Side-chain swaps in a nanobody against a CoA-binding protein

The target is a CoA-binding protein from Bacteroidota, and the sequence used here may be a single domain of it. The site is a mostly helical surface, flanked by loop residues, that mixes charged, polar and hydrophobic side chains.

Target sequence: MEKTTLVLGASPKPDRFAYKAVRSLQRRSIPVIAIGRKDYDLEGIKIRKGKPGDIGPVHTVTLFLNPKNQEEYYDYILSLEPARIIFNPGTWNPAFAEIASKQGIQIVNDCMLIMLNNGKF

Starting nanobody (VHH): EVQLVESGGGLVQPGGSLRLSCAASGVTSRGYLMGWFRQAPGKGREFVATHTYKNGEDRTNYADSVKGRFTISRDNAGNSVYLQMNSLRAEDTAVYYCLFLERDESGPYPIRLYWGQGTQVTVSS

This is the structural model for those sequences.
Amino acid sequence: MEKTTLVLGASPKPDRFAYKAVRSLQRRSIPVIAIGRKDYDLEGIKIRKGKPGDIGPVHTVTLFLNPKNQEEYYDYILSLEPARIIFNPGTWNPAFAEIASKQGIQIVNDCMLIMLNNGKF
Amino acid sequence: EVQLVESGGGLVQPGGSLRLSCAASGVTSRGYLMGWFRQAPGKGREFVATHTYKNGEDRTNYADSVKGRFTISRDNAGNSVYLQMNSLRAEDTAVYYCLFLERDESGPYPIRLYWGQGTQVTVSS
């Protein structure tokens, strides 16, 4: 089963963890959808802005947004019905995590890059 | 437009009781998860209790700090949820927020989360 992963809060800047997350998923042939502040489509990185409705099934949502900026995405994330949400460092949101867990979504509070490197993704 | 209106907050002495109510209006379907969160000054929003109705099954969940003292209940016909708060303690002082989760297939986001505006509970001797 492919773990199609939505990177929410993606960045085209190579020094950002969200950028590294997209590249790390690509290197491992994990299908990735990236959503960020601006549309960007260059050199194998495609980032879509907003809340596109045509992204297909998503297994994992991995967050690179602080809790305040997550608020506008609650309905979007819940409606995707992912199997898992990963709260990367700086993004932990206990209220949203509790709501999502009651919907049967696995909650992971961990760095996804470390999880990928250790084979725990 | 869905609106959640909390009521029943107030000032009460330690050991006292309050009953919070939350009424959902403007809903397009019956909510399948309703519940209560709370926020004390300077702190994040904390889980209190949820009531889930799914596949003919009711399930309640409580934060450890309120188990045995608080009871969540729900009027499915009116889309209202209640929180009976007994044996109140100073640490229960907070703004209490109702939440409502519905499935509405008519819009682009079929699972929608709503919050109320909050009702203040103050437990003070």

Residues are numbered sequentially along each chain, not by an antibody scheme. All structures and outcomes here come from computation, and none has been measured in an experiment. Each step makes one or more swaps in the incumbent, the best design so far, and is compared with it. The first incumbent is the starting nanobody, which the modelling cannot place on the target with confidence.

Step 1. Y109H replaces a tyrosine in the binder's CDR3 with a smaller, more polar ring. With the starting pose uncertain, Tyr109 has no known partners. The variant ranks worse and is set aside. Its own placement is just as uncertain, so contacts cannot explain the difference.

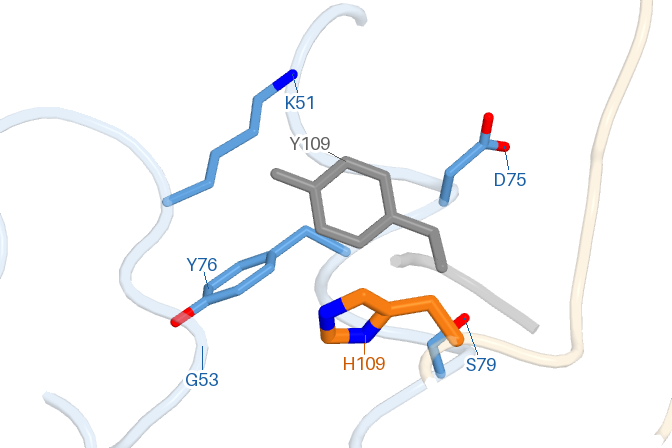
Y109H near target Lys51, Asp75, Tyr76 and Ser79, with the old side chain in gray, the new one in orange and the target's residues in blue. Each close-up shows one of several predicted models, with close polar atoms joined by dashes; the text counts only contacts that most of the models share.

Step 2. Y109T and L113Q together put polar side chains at two CDR3 positions, neither of which has reliable contacts in the incumbent. Predicted binding is reduced, and no settled pose emerges. Both swaps remove hydrophobic surface, which may matter, but this step cannot divide the blame between them.

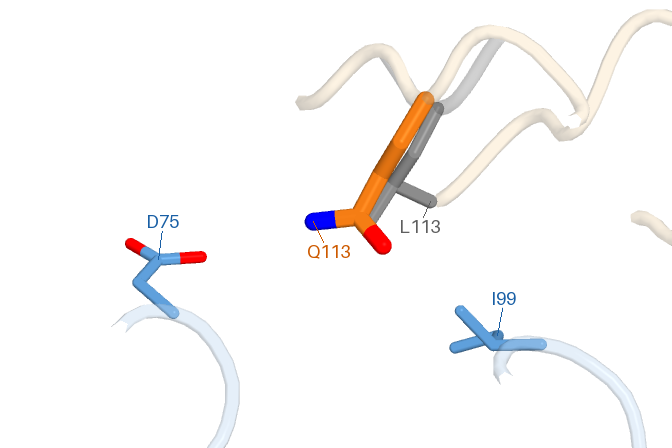
L113Q near target Asp75 and Ile99, with the old binder laid onto the new pose.

Step 3. Y109T is now made alone, again with no dependable picture of what the binder's Tyr109 touches. This swap is expected to hurt, and the pose stays unresolved. Since histidine and threonine both fall short, the position may prefer a large aromatic side chain. The starting design remains the incumbent.

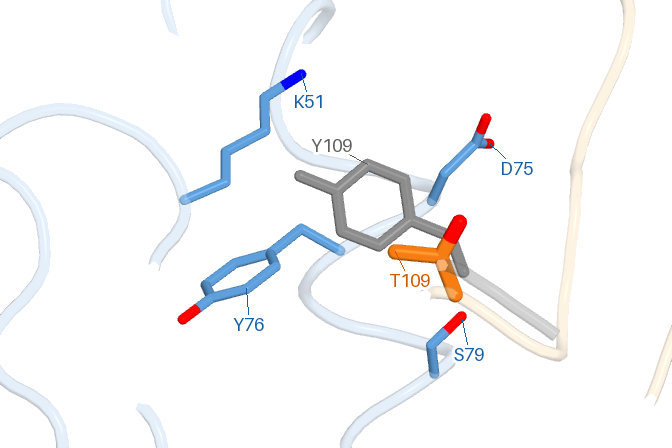
Y109T with target Lys51, Asp75, Tyr76 and Ser79.

Step 4. L33F exchanges a CDR1 leucine, whose contacts are likewise unknown, for an aromatic ring. The design ranks far better and becomes the incumbent. The nanobody now has a well-defined pose, in which Phe33 rests against the target's Lys102. Lysine carries its charge at the end of a long hydrocarbon stem, and a flat ring probably covers that stem better than leucine can.

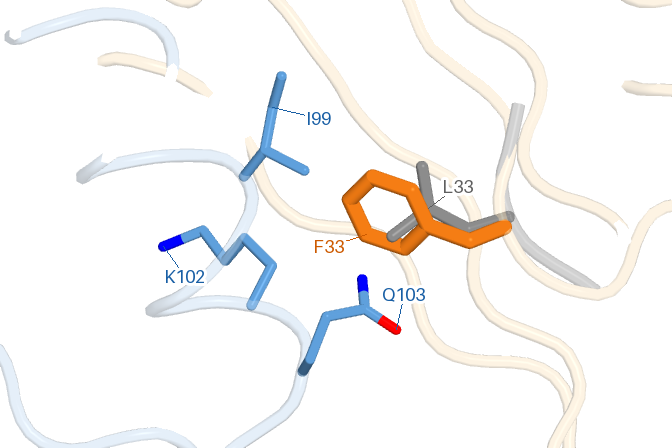
L33F with target Ile99, Lys102 and Gln103.

Step 5. Y32L alters the neighboring CDR1 residue, a tyrosine that hydrogen-bonds to the target's Gln103. The swap is expected to reduce affinity sharply, and the model no longer settles on a pose. Leucine has neither the ring nor the hydroxyl, and it may suit this polar spot poorly, though without a pose that is only a guess.

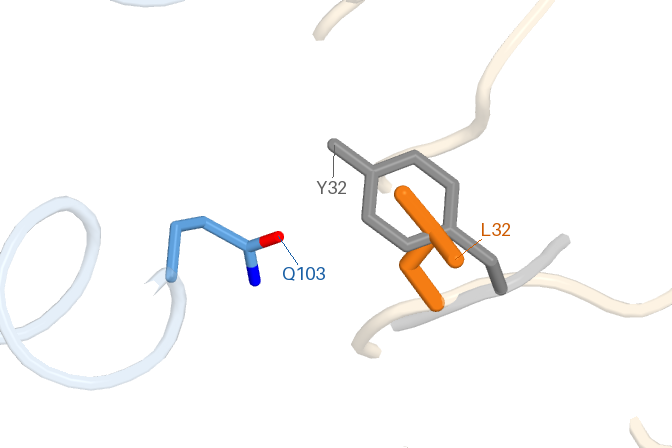
Y32L beside target Gln103.

Step 6. P108R puts a long, positively charged side chain in place of a CDR3 proline that makes no lasting contact with the target. The variant ranks far worse and cannot be placed reliably. No lost contact of Pro108 accounts for this. Proline restricts the backbone, so it may be helping to shape the incumbent's loop.

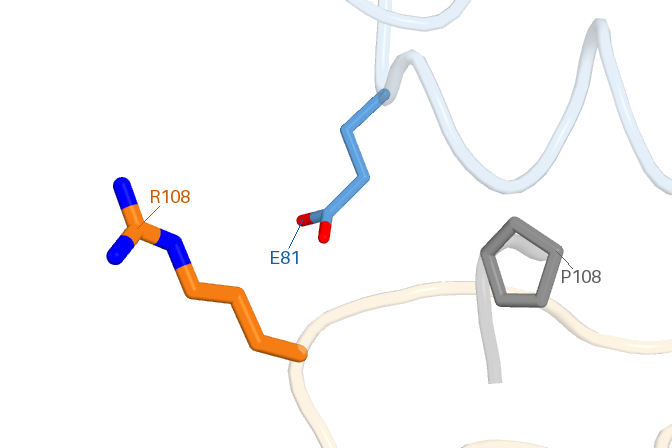
P108R near target Glu81, with the variant laid onto the earlier design's pose.

Step 7. L113A trims a CDR3 leucine that nestles against the target's Leu78 and Ile99 while its backbone hydrogen-bonds to Asp75. Predicted binding is greatly reduced, and the pose becomes uncertain. Alanine can still offer the same backbone groups, so the likely cause is that a methyl group cannot fill the hydrophobic space between those target side chains.

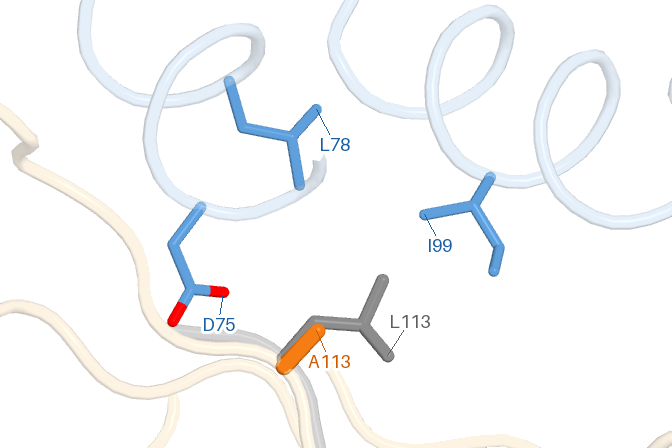
L113A with target Asp75, Leu78 and Ile99, the variant laid onto the earlier design's pose.

Step 8. Y32I replaces the binder's Tyr32, hydrogen-bonded to target Gln103, with a branched hydrophobic residue. It ranks worse, and the incumbent is still the L33F design. Ile32 only grazes Gln103. Elsewhere, the binder's Asn61 gains a hydrogen bond to target Glu98, while its Leu101 loses contact with target Ile99. The nanobody seems to shift, in this case giving up more than it gains.

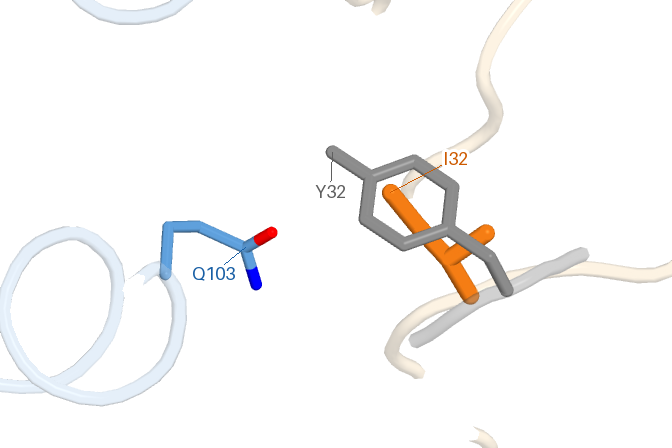
Y32I beside target Gln103.

Step 9. F33W enlarges the binder ring that lies against the target's Lys102. The swap is expected to hurt badly, and no trustworthy pose remains. Aromatic character alone is evidently not enough: tryptophan's double ring may be too bulky for the space that phenylalanine occupies.

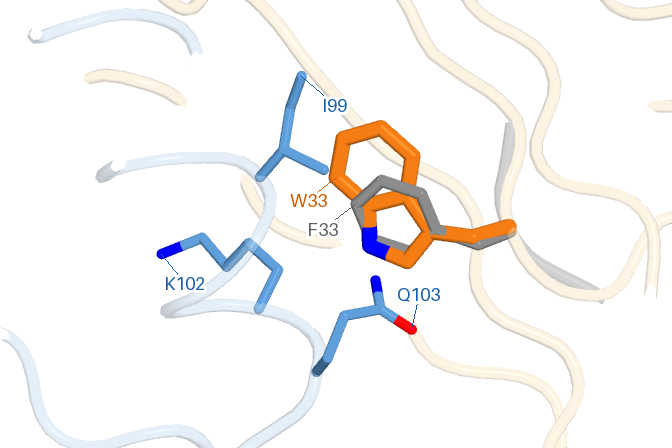
F33W with target Ile99, Lys102 and Gln103, the variant laid onto the earlier design's pose.

Step 10. F33M trades the same ring, and its contact with target Lys102, for a flexible hydrophobic chain. This design ranks far worse and has no clear placement. Methionine lacks a rigid, flat face, which suggests that shape matters here as well as hydrophobicity.

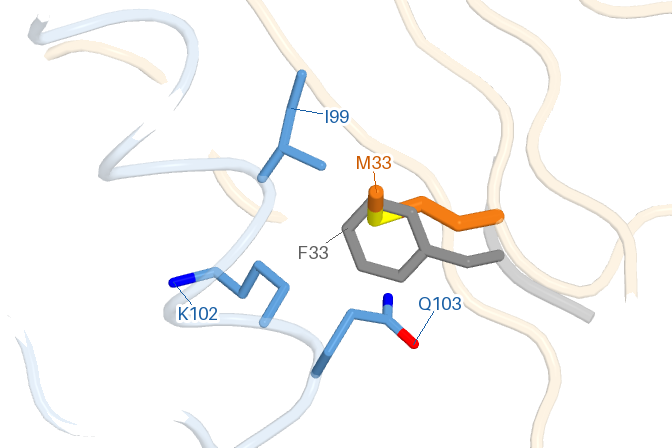
F33M with target Ile99, Lys102 and Gln103.

Step 11. F33W is paired with R112L in CDR3. In the incumbent, Phe33 touches the target's Lys102 and Arg112 lies against its Asp75. Predicted binding is much reduced, and the pose is lost. Leucine is an unlikely partner for an aspartate, but F33W already does comparable damage alone, so little can be learned about R112L.

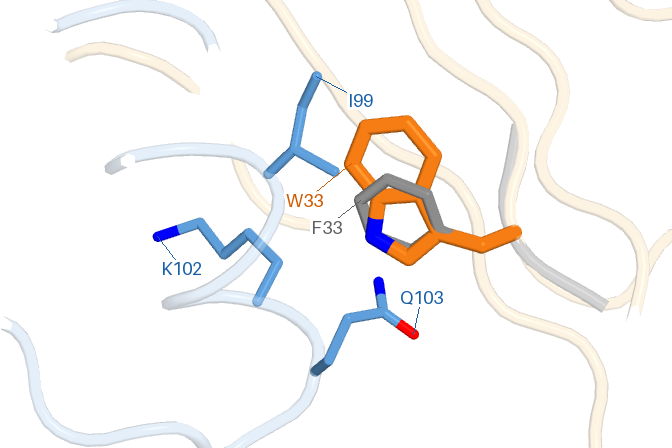
F33W from the double swap, laid onto the earlier design's pose, with target Ile99, Lys102 and Gln103.

Step 12. P108R and P110R turn two CDR3 prolines into arginines. Pro108 has no persistent partner, while Pro110 sits against the target's Ser79. The pair is expected to enhance affinity, and both swaps enter the incumbent. Arg108 hydrogen-bonds to the backbone of target Lys51. Arg110 forms a salt bridge with target Glu81 and hydrogen-bonds with Ser79, using both its own backbone and the serine's. The binder's Arg112 also gains a salt bridge with target Asp75, although its Tyr109 gives up a hydrogen bond to the Lys51 backbone and its Ile111 no longer packs against Ser79. The loop appears to rearrange so that positive charges meet acidic residues. P108R fares badly alone, so the gain needs P110R, but whether P110R would suffice is untested.

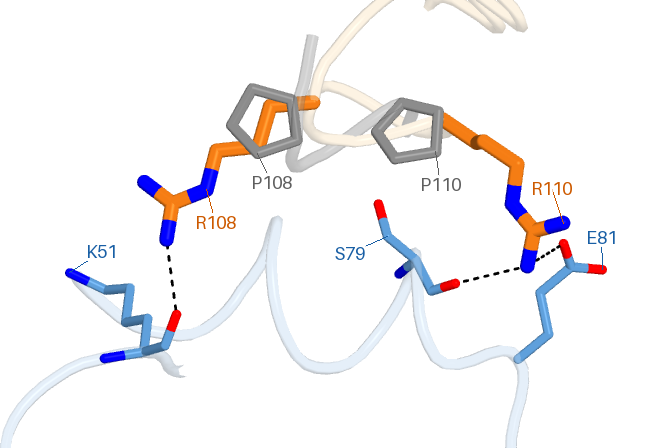
P108R and P110R with target Lys51, Ser79 and Glu81.

Step 13. Y32T puts a small polar residue in place of the CDR1 tyrosine, which now both hydrogen-bonds to and leans on the target's Gln103. Predicted binding is improved, and the swap is carried forward. Thr32 itself has no consistent contact with the target, but the binder's Thr50, in CDR2, now touches target Glu98 and hydrogen-bonds to it. Removing bulk may let the nanobody seat differently, and the tyrosine's bond to Gln103 is evidently dispensable here. Leucine and isoleucine were tried before the CDR3 changes, so the contrast could reflect either threonine's size and polarity or the new background.

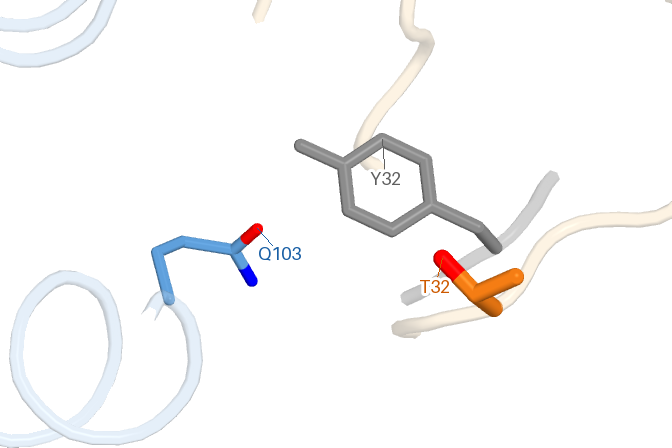
Y32T beside target Gln103.

Step 14. F33L restores the starting residue at a position where the binder's Phe33 now contacts both Ile99 and Lys102 of the target. The reversion ranks worse and is not kept. Leu33 still reaches Lys102 but misses Ile99, and the binder's Thr50 loses its packing against target Glu98. Phenylalanine seems to span the two helix residues in a way the smaller leucine cannot.

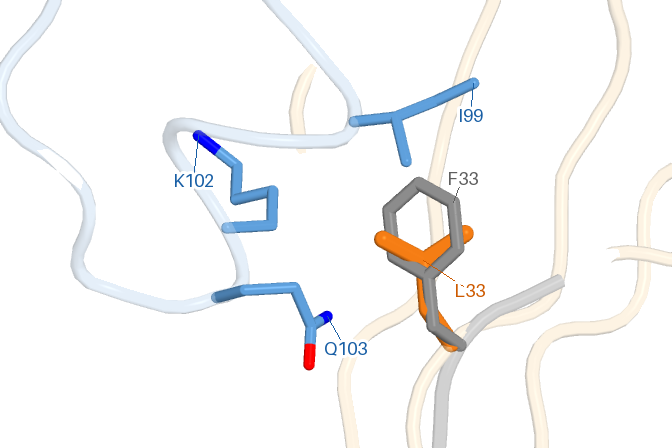
F33L with target Ile99, Lys102 and Gln103.

Step 15. R110N shortens and neutralizes the binder residue that pairs with the target's Glu81 and hydrogen-bonds with Ser79. The swap is expected to reduce affinity by a wide margin. Asn110 keeps the hydrogen bond from its own backbone to Ser79, but the salt bridge and the bond to the serine's backbone are gone. Arginine's reach and charge therefore appear to be what this position contributes.

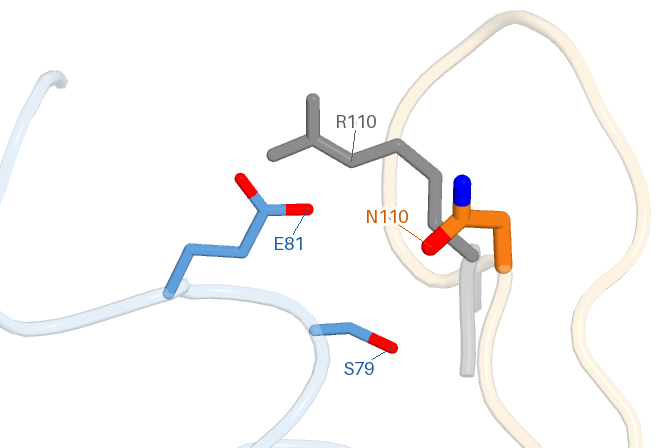
R110N with target Ser79 and Glu81.

Step 16. R112P puts proline in place of the binder arginine that lies along the target's Asp75 and forms a salt bridge with it. The result ranks far worse, with no dependable pose, and the incumbent stands. Proline removes the charge and also constrains the backbone next to the binder's Leu113, so either effect could be responsible.

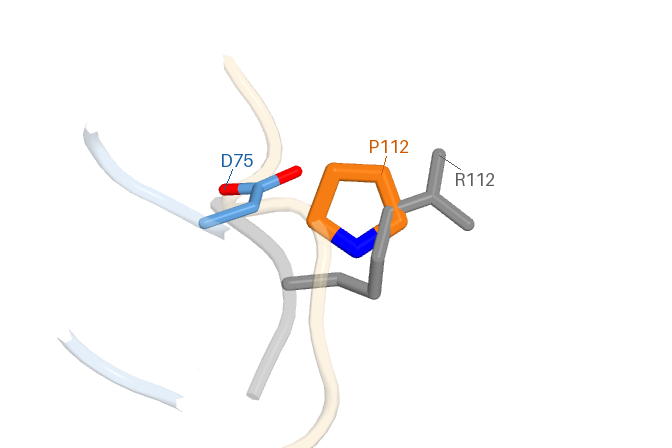
R112P beside target Asp75, with the variant laid onto the earlier design's pose.

The best design overall is the one from step 13, carrying Y32T, L33F, P108R and P110R. It ranks far better than the start, and its interface is predicted with confidence.

Final nanobody: EVQLVESGGGLVQPGGSLRLSCAASGVTSRGTFMGWFRQAPGKGREFVATHTYKNGEDRTNYADSVKGRFTISRDNAGNSVYLQMNSLRAEDTAVYYCLFLERDESGRYRIRLYWGQGTQVTVSS

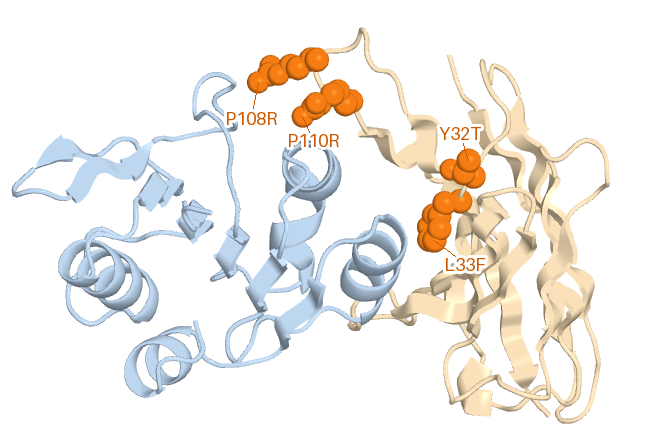
The whole final complex, with the target in pale blue, the binder in pale orange and the side chains that differ from the start as orange spheres.

On this target, the predictions favor a binder that covers the hydrophobic patch around Leu78 and Ile99 with well-fitted side chains. Binder position 33 does best as phenylalanine, spanning target Ile99 and Lys102. Position 113 favors leucine over alanine, lying against target Tyr74, Leu78 and Ile99. The binder's Phe37, Leu99 and Trp115 also gather on Ile99, and its Ile111 on Leu78, although those positions were never varied.

Beside that patch, the predictions favor positive charge facing the target's acids, with binder Arg110 at Glu81 and Arg112 at Asp75. Arg108 reaches the backbone of target Lys51, but is supported only in company with Arg110. Tyrosine is the best residue tried at binder position 109, where it ends up against target Asp75, Tyr76 and Ser79. At position 32, a small polar threonine is preferred in the final background. Further untested polar contacts run from binder Thr50 and Asn61 to target Glu98, and from binder Arg103 to target Gln103.

The predictions argue against larger, smaller or more flexible replacements for the binder's Phe33, leucine or isoleucine at 32, histidine or threonine at 109, a short neutral residue at 110, proline at 112 and a trimmed side chain at 113. They also suggest judging neighboring loop swaps together, since one that is expected to hurt alone can belong to a pair that is expected to help.